# Varying a minibinder against UPF0102 protein FK498_07185

The target is UPF0102 protein FK498_07185 from Elioraea.

Target sequence: MQLKRVRQPPSRPDEDGTPRRRAERYGRHAEALCARALEAEGFAVLARRRRTAAGELDLVARRGDLTVIVEVKARGRAAEAAETVSPRQRARLLAAAEALMAEEPGWFGAGLRFDVMVVGRDGTLRRIADAFRAGD

Starting binder sequence: MYERLKGEAEALLAELERVAKSPESREAFRALRDQFQAYETLFGSKGEPSEASIEFLRKHIASLREAIARARQ

Predicted starting complex, target first:
Amino acid sequence: MQLKRVRQPPSRPDEDGTPRRRAERYGRHAEALCARALEAEGFAVLARRRRTAAGELDLVARRGDLTVIVEVKARGRAAEAAETVSPRQRARLLAAAEALMAEEPGWFGAGLRFDVMVVGRDGTLRRIADAFRAGD
Amino acid sequence: MYERLKGEAEALLAELERVAKSPESREAFRALRDQFQAYETLFGSKGEPSEASIEFLRKHIASLREAIARARQ
């Protein structure tokens, strides 16, 4: 009896020049830059692209009693538009954070903060510490 | 159910505070207190409990019970 594989046949591996592959590489590069910046500030990066029951978180990091959840924005647009978190995105991040606290309670101490890190086309990093709070 | 679990977690946290005498058990108390306070700060005033909040409380209660048992050794 043959076991039937349930996976779809893979599509052709992403071409280097496709818009999707370029966006994926740029996003991974931006997250790596942000992770290194957090480490340089004394944070231990606990996870990258952490899936939770309520969504995915870009970066989770901890320094002492402070856990920070970082949304990475890699944009070619004006910085002001990239520095805000929409109400829909805020709700997603809060739900994912709540799920993560249930899944990994040991990653959290007395403080939890939500930051945005914006990576410009030139590789510059801007950080909006404490970008939003529950109840905004 | 959420309110019952929250009340149970609060009662266990108070019990752990009372029985934790060793440096190790005092550290466990502080860690569990801090985790609960962080959760309450972000999600405790929402008024709409979620499956994640129930899961958090159940795991937190289990951790509190283990810490109390160890503190009483």
């Amino acid at each position: 009896m043959q076991l039937k594989r349930v996976r779809q046949p893979p599509s052709r591996p992403d071409e280097d020049g496709t818009p999707r592959r370029r966006a994926e590489r740029y996003g991974r590069h931006a997250e790596a830059l942000c992770a290194r910046a957090l480490e340089a500030e004394g944070f231990a990066v606990l996870a990258r692209r952490r899936r939770t029951a309520a969504g995915e978180l870009d970066l989770v990091a901890r320094r002492g009693d402070l856990t920070v959840i970082v949304e990475v924005k890699a944009r070619g647009r004006a910085a002001e538009a990239a520095e805000t978190v929409s109400p829909r995105q805020r709700a997603r991040l809060l739900a994912a954070a709540e799920a993560l606290m249930a899944e990994e309670p040991g990653w959290f101490g007395a403080g939890l903060r939500f930051d945005v890190m914006v990576v410009g086309r030139d590789g510059t990093l801007r950080r909006i510490a404490d970008a939003f709070r529950a109840g905004d | 159910m959420y309110e019952r679990l929250k009340g149970e977690a609060e009662a266990l946290l108070a019990e752990l505070e009372r029985v934790a005498k060793s440096p190790e058990s005092r550290e466990a108390f502080r860690a569990l207190r801090d985790q609960f306070q962080a959760y309450e700060t972000l999600f405790g005033s929402k008024g709409e409990p979620s499956e994640a909040s129930i899961e958090f409380l159940r795991k937190h209660i289990a951790s509190l019970r283990e810490a109390i048992a160890r503190a009483r050794q």

Every structure and binding outcome here is a computational prediction, not a measurement.

1. The first step is S53->H, in helix 3 of the binder. The starting design has no reliable placement on the target, so the serine has no contacts to assign. The variant shows a loss of predicted affinity. It cannot be placed either, which leaves the loss unexplained, and the starting design remains the incumbent, the best so far.

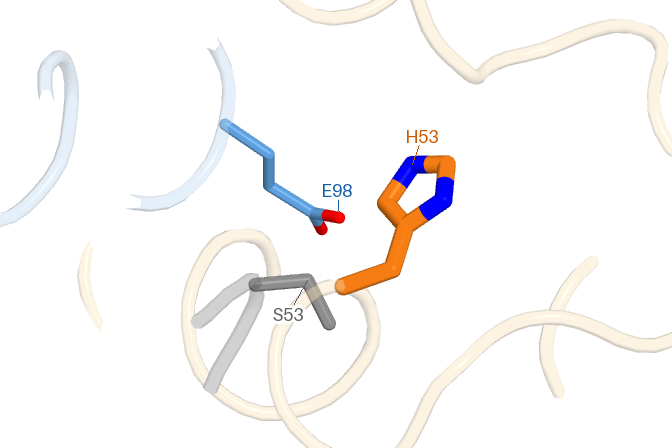
Binder replacement S53->H near target E98, with the old side chain in gray, the new one in orange and target residues in blue. The close-ups each come from a single predicted structure, whose polar contacts are dashed; a bond that most other predictions lack is treated as absent in the text.

2. K46->Y/S53->R swaps a helix 2 lysine for an aromatic residue and a helix 3 serine for a long, positive one. Neither old residue has a defined partner. This binder is predicted to bind more weakly than the incumbent. Its position is still uncertain, and the effects of the two replacements cannot be separated.

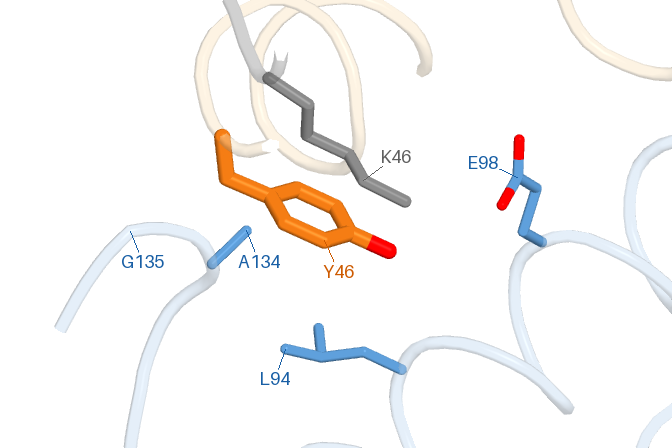
Binder replacement K46->Y with target L94, E98, A134 and G135.

3. S50->D adds a negative charge to the loop between binder helices 2 and 3, again where contacts are undefined. With this replacement, the modelled complex weakens. No dependable arrangement emerges to show why, and the serine stays.

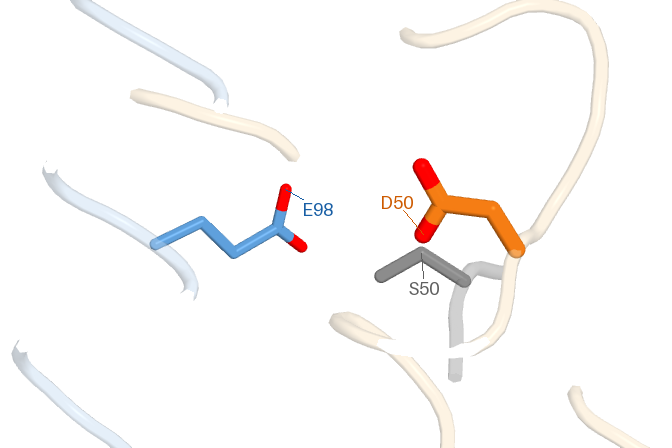
Binder replacement S50->D beside target E98.

4. E55->A trims a helix 3 glutamate with no established contacts. Predicted binding moves neither up nor down to any clear degree. The alanine grazes target A102, apparently to little effect, and the replacement is not carried forward.

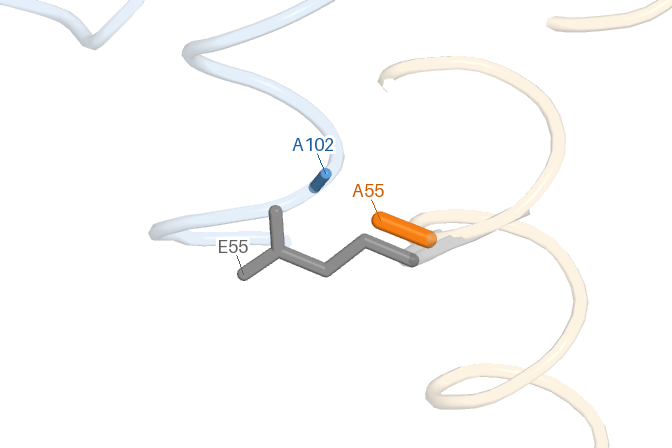
Binder replacement E55->A beside target A102.

5. D34->G removes an acidic side chain from helix 2, one with no assignable partner in the incumbent. The result is a large gain in predicted affinity, and this variant becomes the incumbent. The glycine lightly touches G109 and A110 in a target loop. Glycine usually costs a helix some stability, but here the lack of a side chain probably lets helix 2 approach the loop without crowding it or burying a charge.

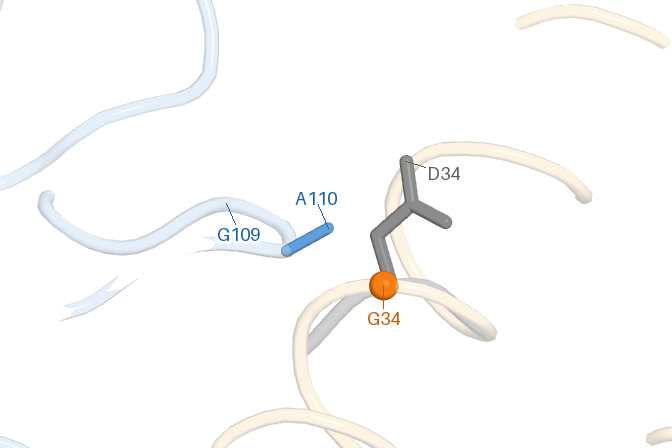
Binder replacement D34->G facing target G109 and A110.

6. G34->Y/F43->Y puts two tyrosines on helix 2. Binder G34 skims target G109 and A110, while binder F43 rests against L94, A97, E98 and M101 on a target helix. This design is expected to bind far more weakly than the incumbent, and it no longer has a credible docking position. Bulk at 34 or a hydroxyl in the largely nonpolar surroundings of 43 could be responsible.

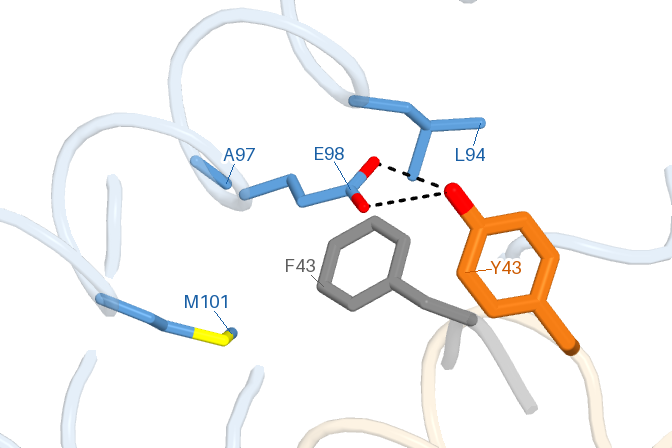
Binder replacement F43->Y with target L94, A97, E98 and M101.

7. K59->R changes a helix 3 lysine that donates a hydrogen bond to the backbone of target A102. Owing to this replacement, the computed complex weakens sharply. Arginine keeps that bond, but another, from binder S53 to target E98, disappears. The broader arginine tip may disturb how helix 3 sits, though the contacts hardly account for so large a drop.

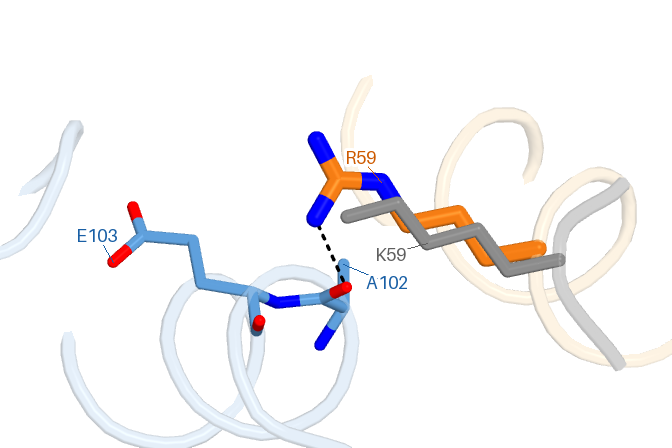
Binder replacement K59->R near target A102 and E103.

8. K59->L exchanges the same lysine, bonded to the backbone of target A102, for a shorter hydrophobic residue. Predicted binding moves far below the incumbent's, and the binder's placement becomes unreliable. A leucine side chain cannot form the hydrogen bond. Since arginine keeps the bond and also does poorly, lysine's slim shape may matter along with its charged tip.

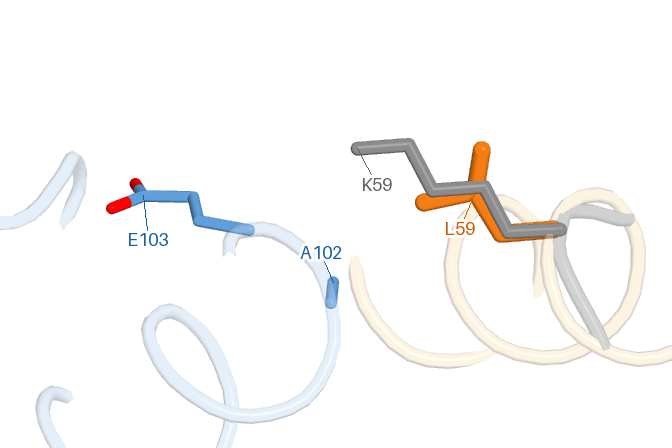
Binder replacement K59->L, overlaid on the incumbent's pose, with target A102 and E103.

9. G34->I places a branched side chain where glycine just reaches target G109 and A110. The variant suffers a large loss of predicted affinity and has no well-defined binding mode. Isoleucine carries its bulk close to the backbone, so it plausibly holds helix 2 away from the target loop.

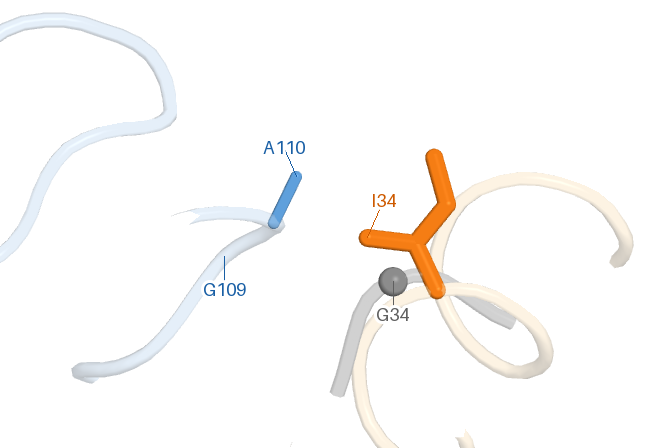
Binder replacement G34->I facing target G109 and A110.

10. Q35->Y replaces a helix 2 glutamine that hydrogen bonds to the target backbone at P105 and F108. This binder is predicted to bind much more weakly than the incumbent. Its contacts cannot be assigned with confidence, but a rigid aromatic ring is probably a poor substitute for a flexible amide that can turn toward backbone groups.

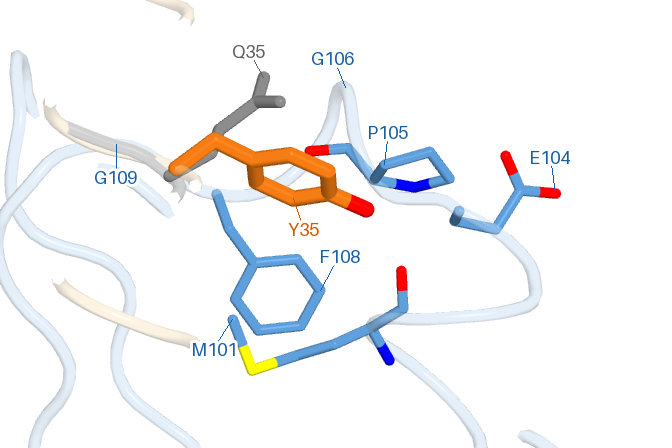
Binder replacement Q35->Y, overlaid on the incumbent's pose, with target M101, E104, P105, G106, F108 and G109.

11. F43->M puts a flexible chain in place of the ring lying against target L94, A97, E98 and M101. The modelled complex strengthens greatly, making this the new incumbent. Methionine itself only brushes target E98, but the whole binder shifts. Binder Q35 now packs against target P105, binder Q37 against target A110, and binder L42 against target A97. In exchange, Q35 gives up its bond to target F108, and binder A38 leaves target A110. The ring may have been propping helix 2 in a less favorable position, so a residue with many contacts is not necessarily the best one for its site.

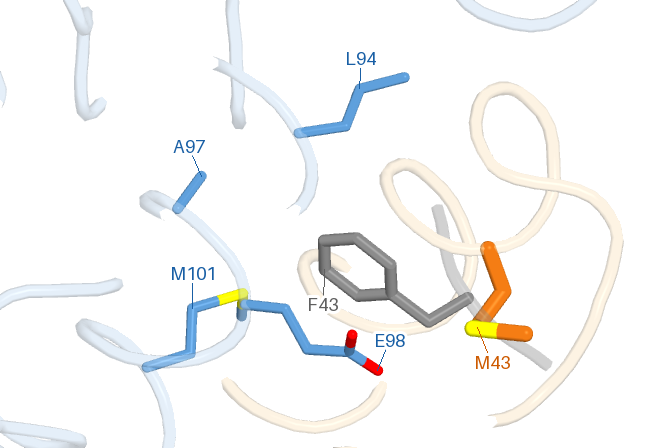
Binder replacement F43->M with target L94, A97, E98 and M101.

12. Q35->R/K46->R alters two polar contacts on helix 2. Binder Q35 lies against target P105 and bonds to its backbone, while binder K46 lies against target E98 and forms a salt bridge with it. Predicted binding moves steeply downward. Yet R35 keeps both P105 contacts and adds a backbone bond to target F108, and R46 keeps the bridge while packing against target A95. Elsewhere, binder Q37 and L42 lose their packing with target A110 and M101 respectively, and binder S45 trades target L94 for A134. That disturbance may outweigh the added bond, though neither arginine can be singled out.

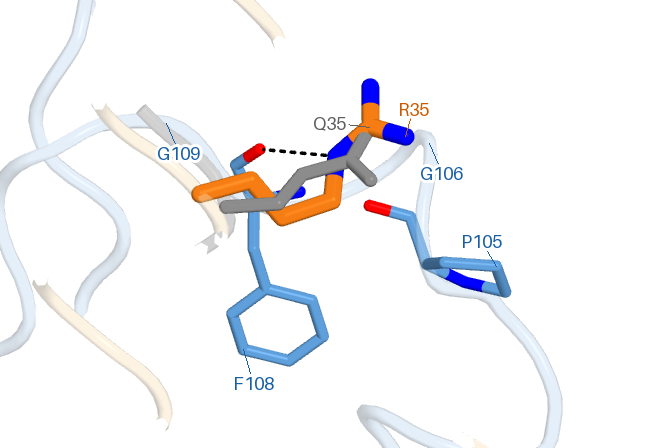
Binder replacement Q35->R with target P105, G106, F108 and G109.

13. G34->H introduces a ring at the glycine's glancing contact with target G109 and A110. The outcome is a large loss in predicted affinity. Histidine presses against both residues, and binder L42 and S45 gain contacts with target L94 and A134 respectively, but binder Q37 comes off target A110. The ring seems to take up room that the helix needs to seat well.

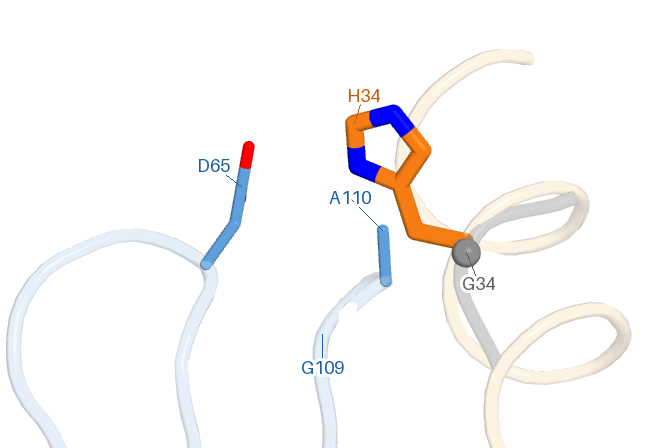
Binder replacement G34->H with target D65, G109 and A110.

14. F56->I replaces a helix 3 phenylalanine that leans on target M101. This binder is expected to bind about as strongly as the incumbent, which stays. Isoleucine meets target E98 and A102 instead, and binder T41 picks up target L112. One set of packing contacts appears to compensate for the other.

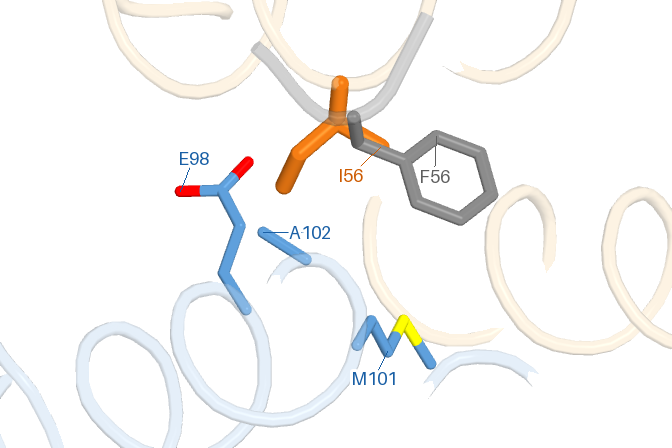
Binder replacement F56->I with target E98, M101 and A102.

15. G34->A adds just a methyl group where glycine skirts target G109 and A110. With it, the computed complex weakens greatly. Alanine makes fuller contact with both loop residues, while binder S45, farther along the helix, loses target L94. Alanine normally suits a helix better than glycine does, so the drop suggests that the fit here is too close for even the smallest addition.

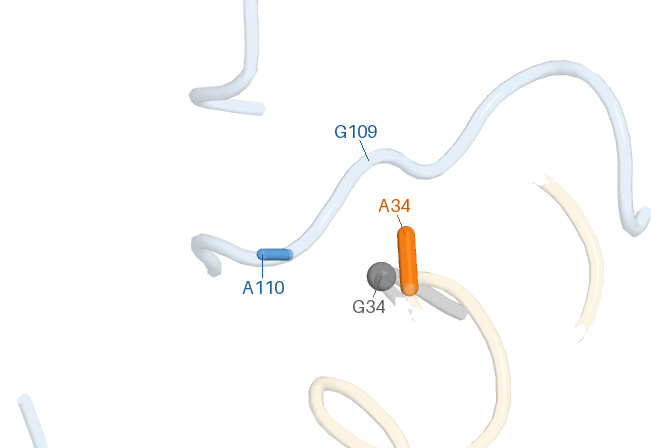
Binder replacement G34->A facing target G109 and A110.

16. Y39->S/S45->L shrinks one helix 2 residue and enlarges another. Binder Y39 hydrogen bonds to target E98 and packs against it and M101. Binder S45 touches target L94 and bonds through its own backbone to target R90. Predicted binding moves upward, and both replacements join the incumbent. L45 keeps the serine's contacts and also reaches target F114, F132 and R133, while S39 only grazes target M101. Binder A38, L42 and F56 gain target F108, F114 and P105 respectively, and binder S53 loses its hydrogen bonds to target E98. Broader hydrophobic packing plausibly more than repays the lost bonds, but the credit belongs to the pair.

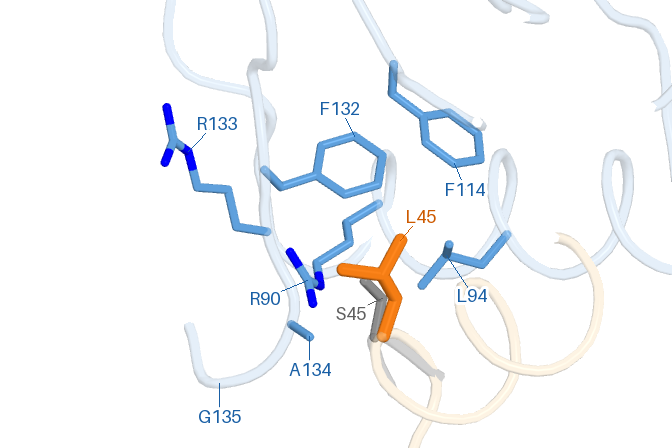
Binder replacement S45->L with target R90, L94, F114, F132, R133, A134 and G135.

17. G34->F/A38->Q enlarges two residues a helical turn apart. Binder G34 now lightly touches target F108, G109 and A110, and binder A38 sits against target F108. This design is predicted to bind far more weakly than the incumbent, with no trustworthy placement. Crowding of the target loop is a likely cause, in line with the other replacements at 34, although the glutamine's share is unknown.

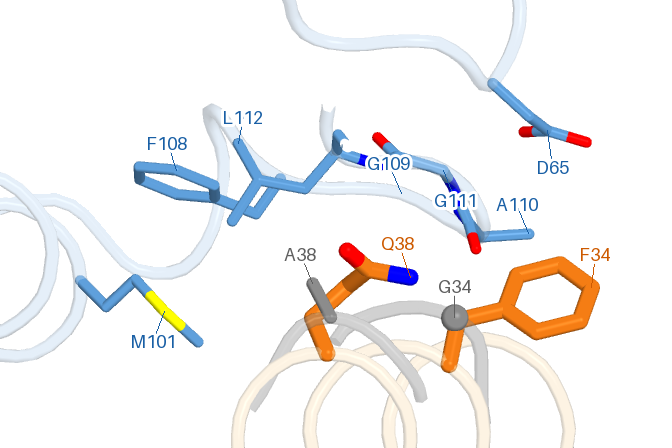
Binder replacements G34->F/A38->Q with target D65, M101 and F108 through L112.

18. A38->I/T41->I adds hydrophobic bulk where the alanine meets target F108 and the threonine meets L112 on a target strand. Owing to the pair, the modelled complex weakens severely. I38 spreads over target M101 and the stretch from F108 to L112, and I41 stays on target L112. The binder shifts, however, so that its Q37 loses target A110 and its E55 and F56 lose target A102. The extra bulk may act as a wedge, gaining local contact at the expense of the fit along both helices.

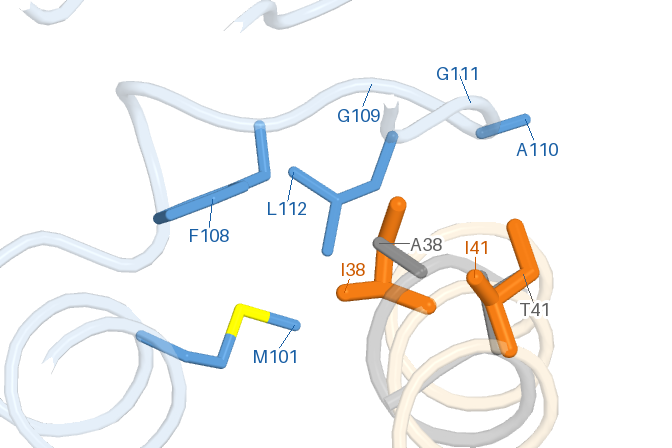
Binder replacements A38->I/T41->I with target M101 and F108 through L112.

19. T41->M lengthens the side chain that rests on target L112. Predicted affinity is roughly at parity, and the incumbent is retained. Methionine touches the same leucine and finds no new partner, which may be why its length brings no benefit.

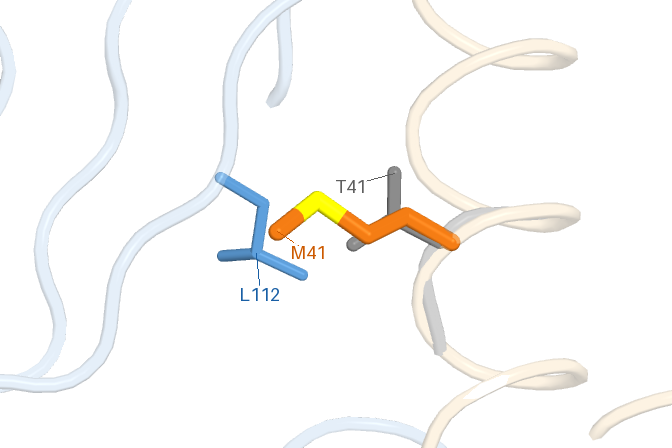
Binder replacement T41->M beside target L112.

The best design overall is the incumbent from step 16, which carries D34->G/Y39->S/F43->M/S45->L. It has a confidently modelled interface and is predicted to bind far better than the starting design.

Final binder sequence: MYERLKGEAEALLAELERVAKSPESREAFRALRGQFQASETLMGLKGEPSEASIEFLRKHIASLREAIARARQ

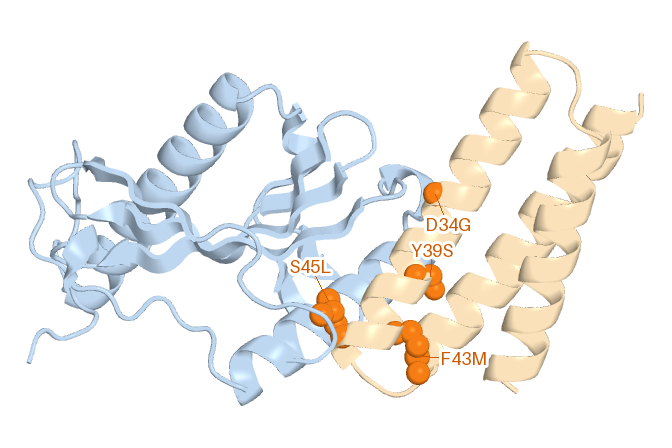
The whole final complex, with the target in pale blue, the binder in pale orange and the side chains that differ from the start as orange spheres.

The predictions favor a binder whose helix 2 lies close to the target, with small residues facing the target's F108 to A110 loop. Glycine is preferred at binder position 34 over every alternative tried, and alanine suits 38. Farther along, leucines supply the hydrophobic center of the interface. Binder L42 covers target A97, E98, M101, L112 and F114, and binder L45, favored together with serine at 39, covers target L94, F114, F132 and R133. Methionine is preferred to phenylalanine at binder position 43, while threonine and methionine serve about equally at 41.

Around that center, the favored design sets its Q35 and Q37 against target P105 and A110, and meets target E98 with a salt bridge from K46 and a hydrogen bond from S50. On binder helix 3, A52, E55 and a hydrophobic residue at 56 line the target helix, and K59 bonds to the backbone of target A102. The predictions argue against any side chain at binder position 34, tyrosine at 35, arginine or leucine at 59, paired arginines at 35 and 46, and paired isoleucines at 38 and 41. Several of these add local contacts and still lower predicted affinity, so a replacement is best judged by how the whole binder sits afterward.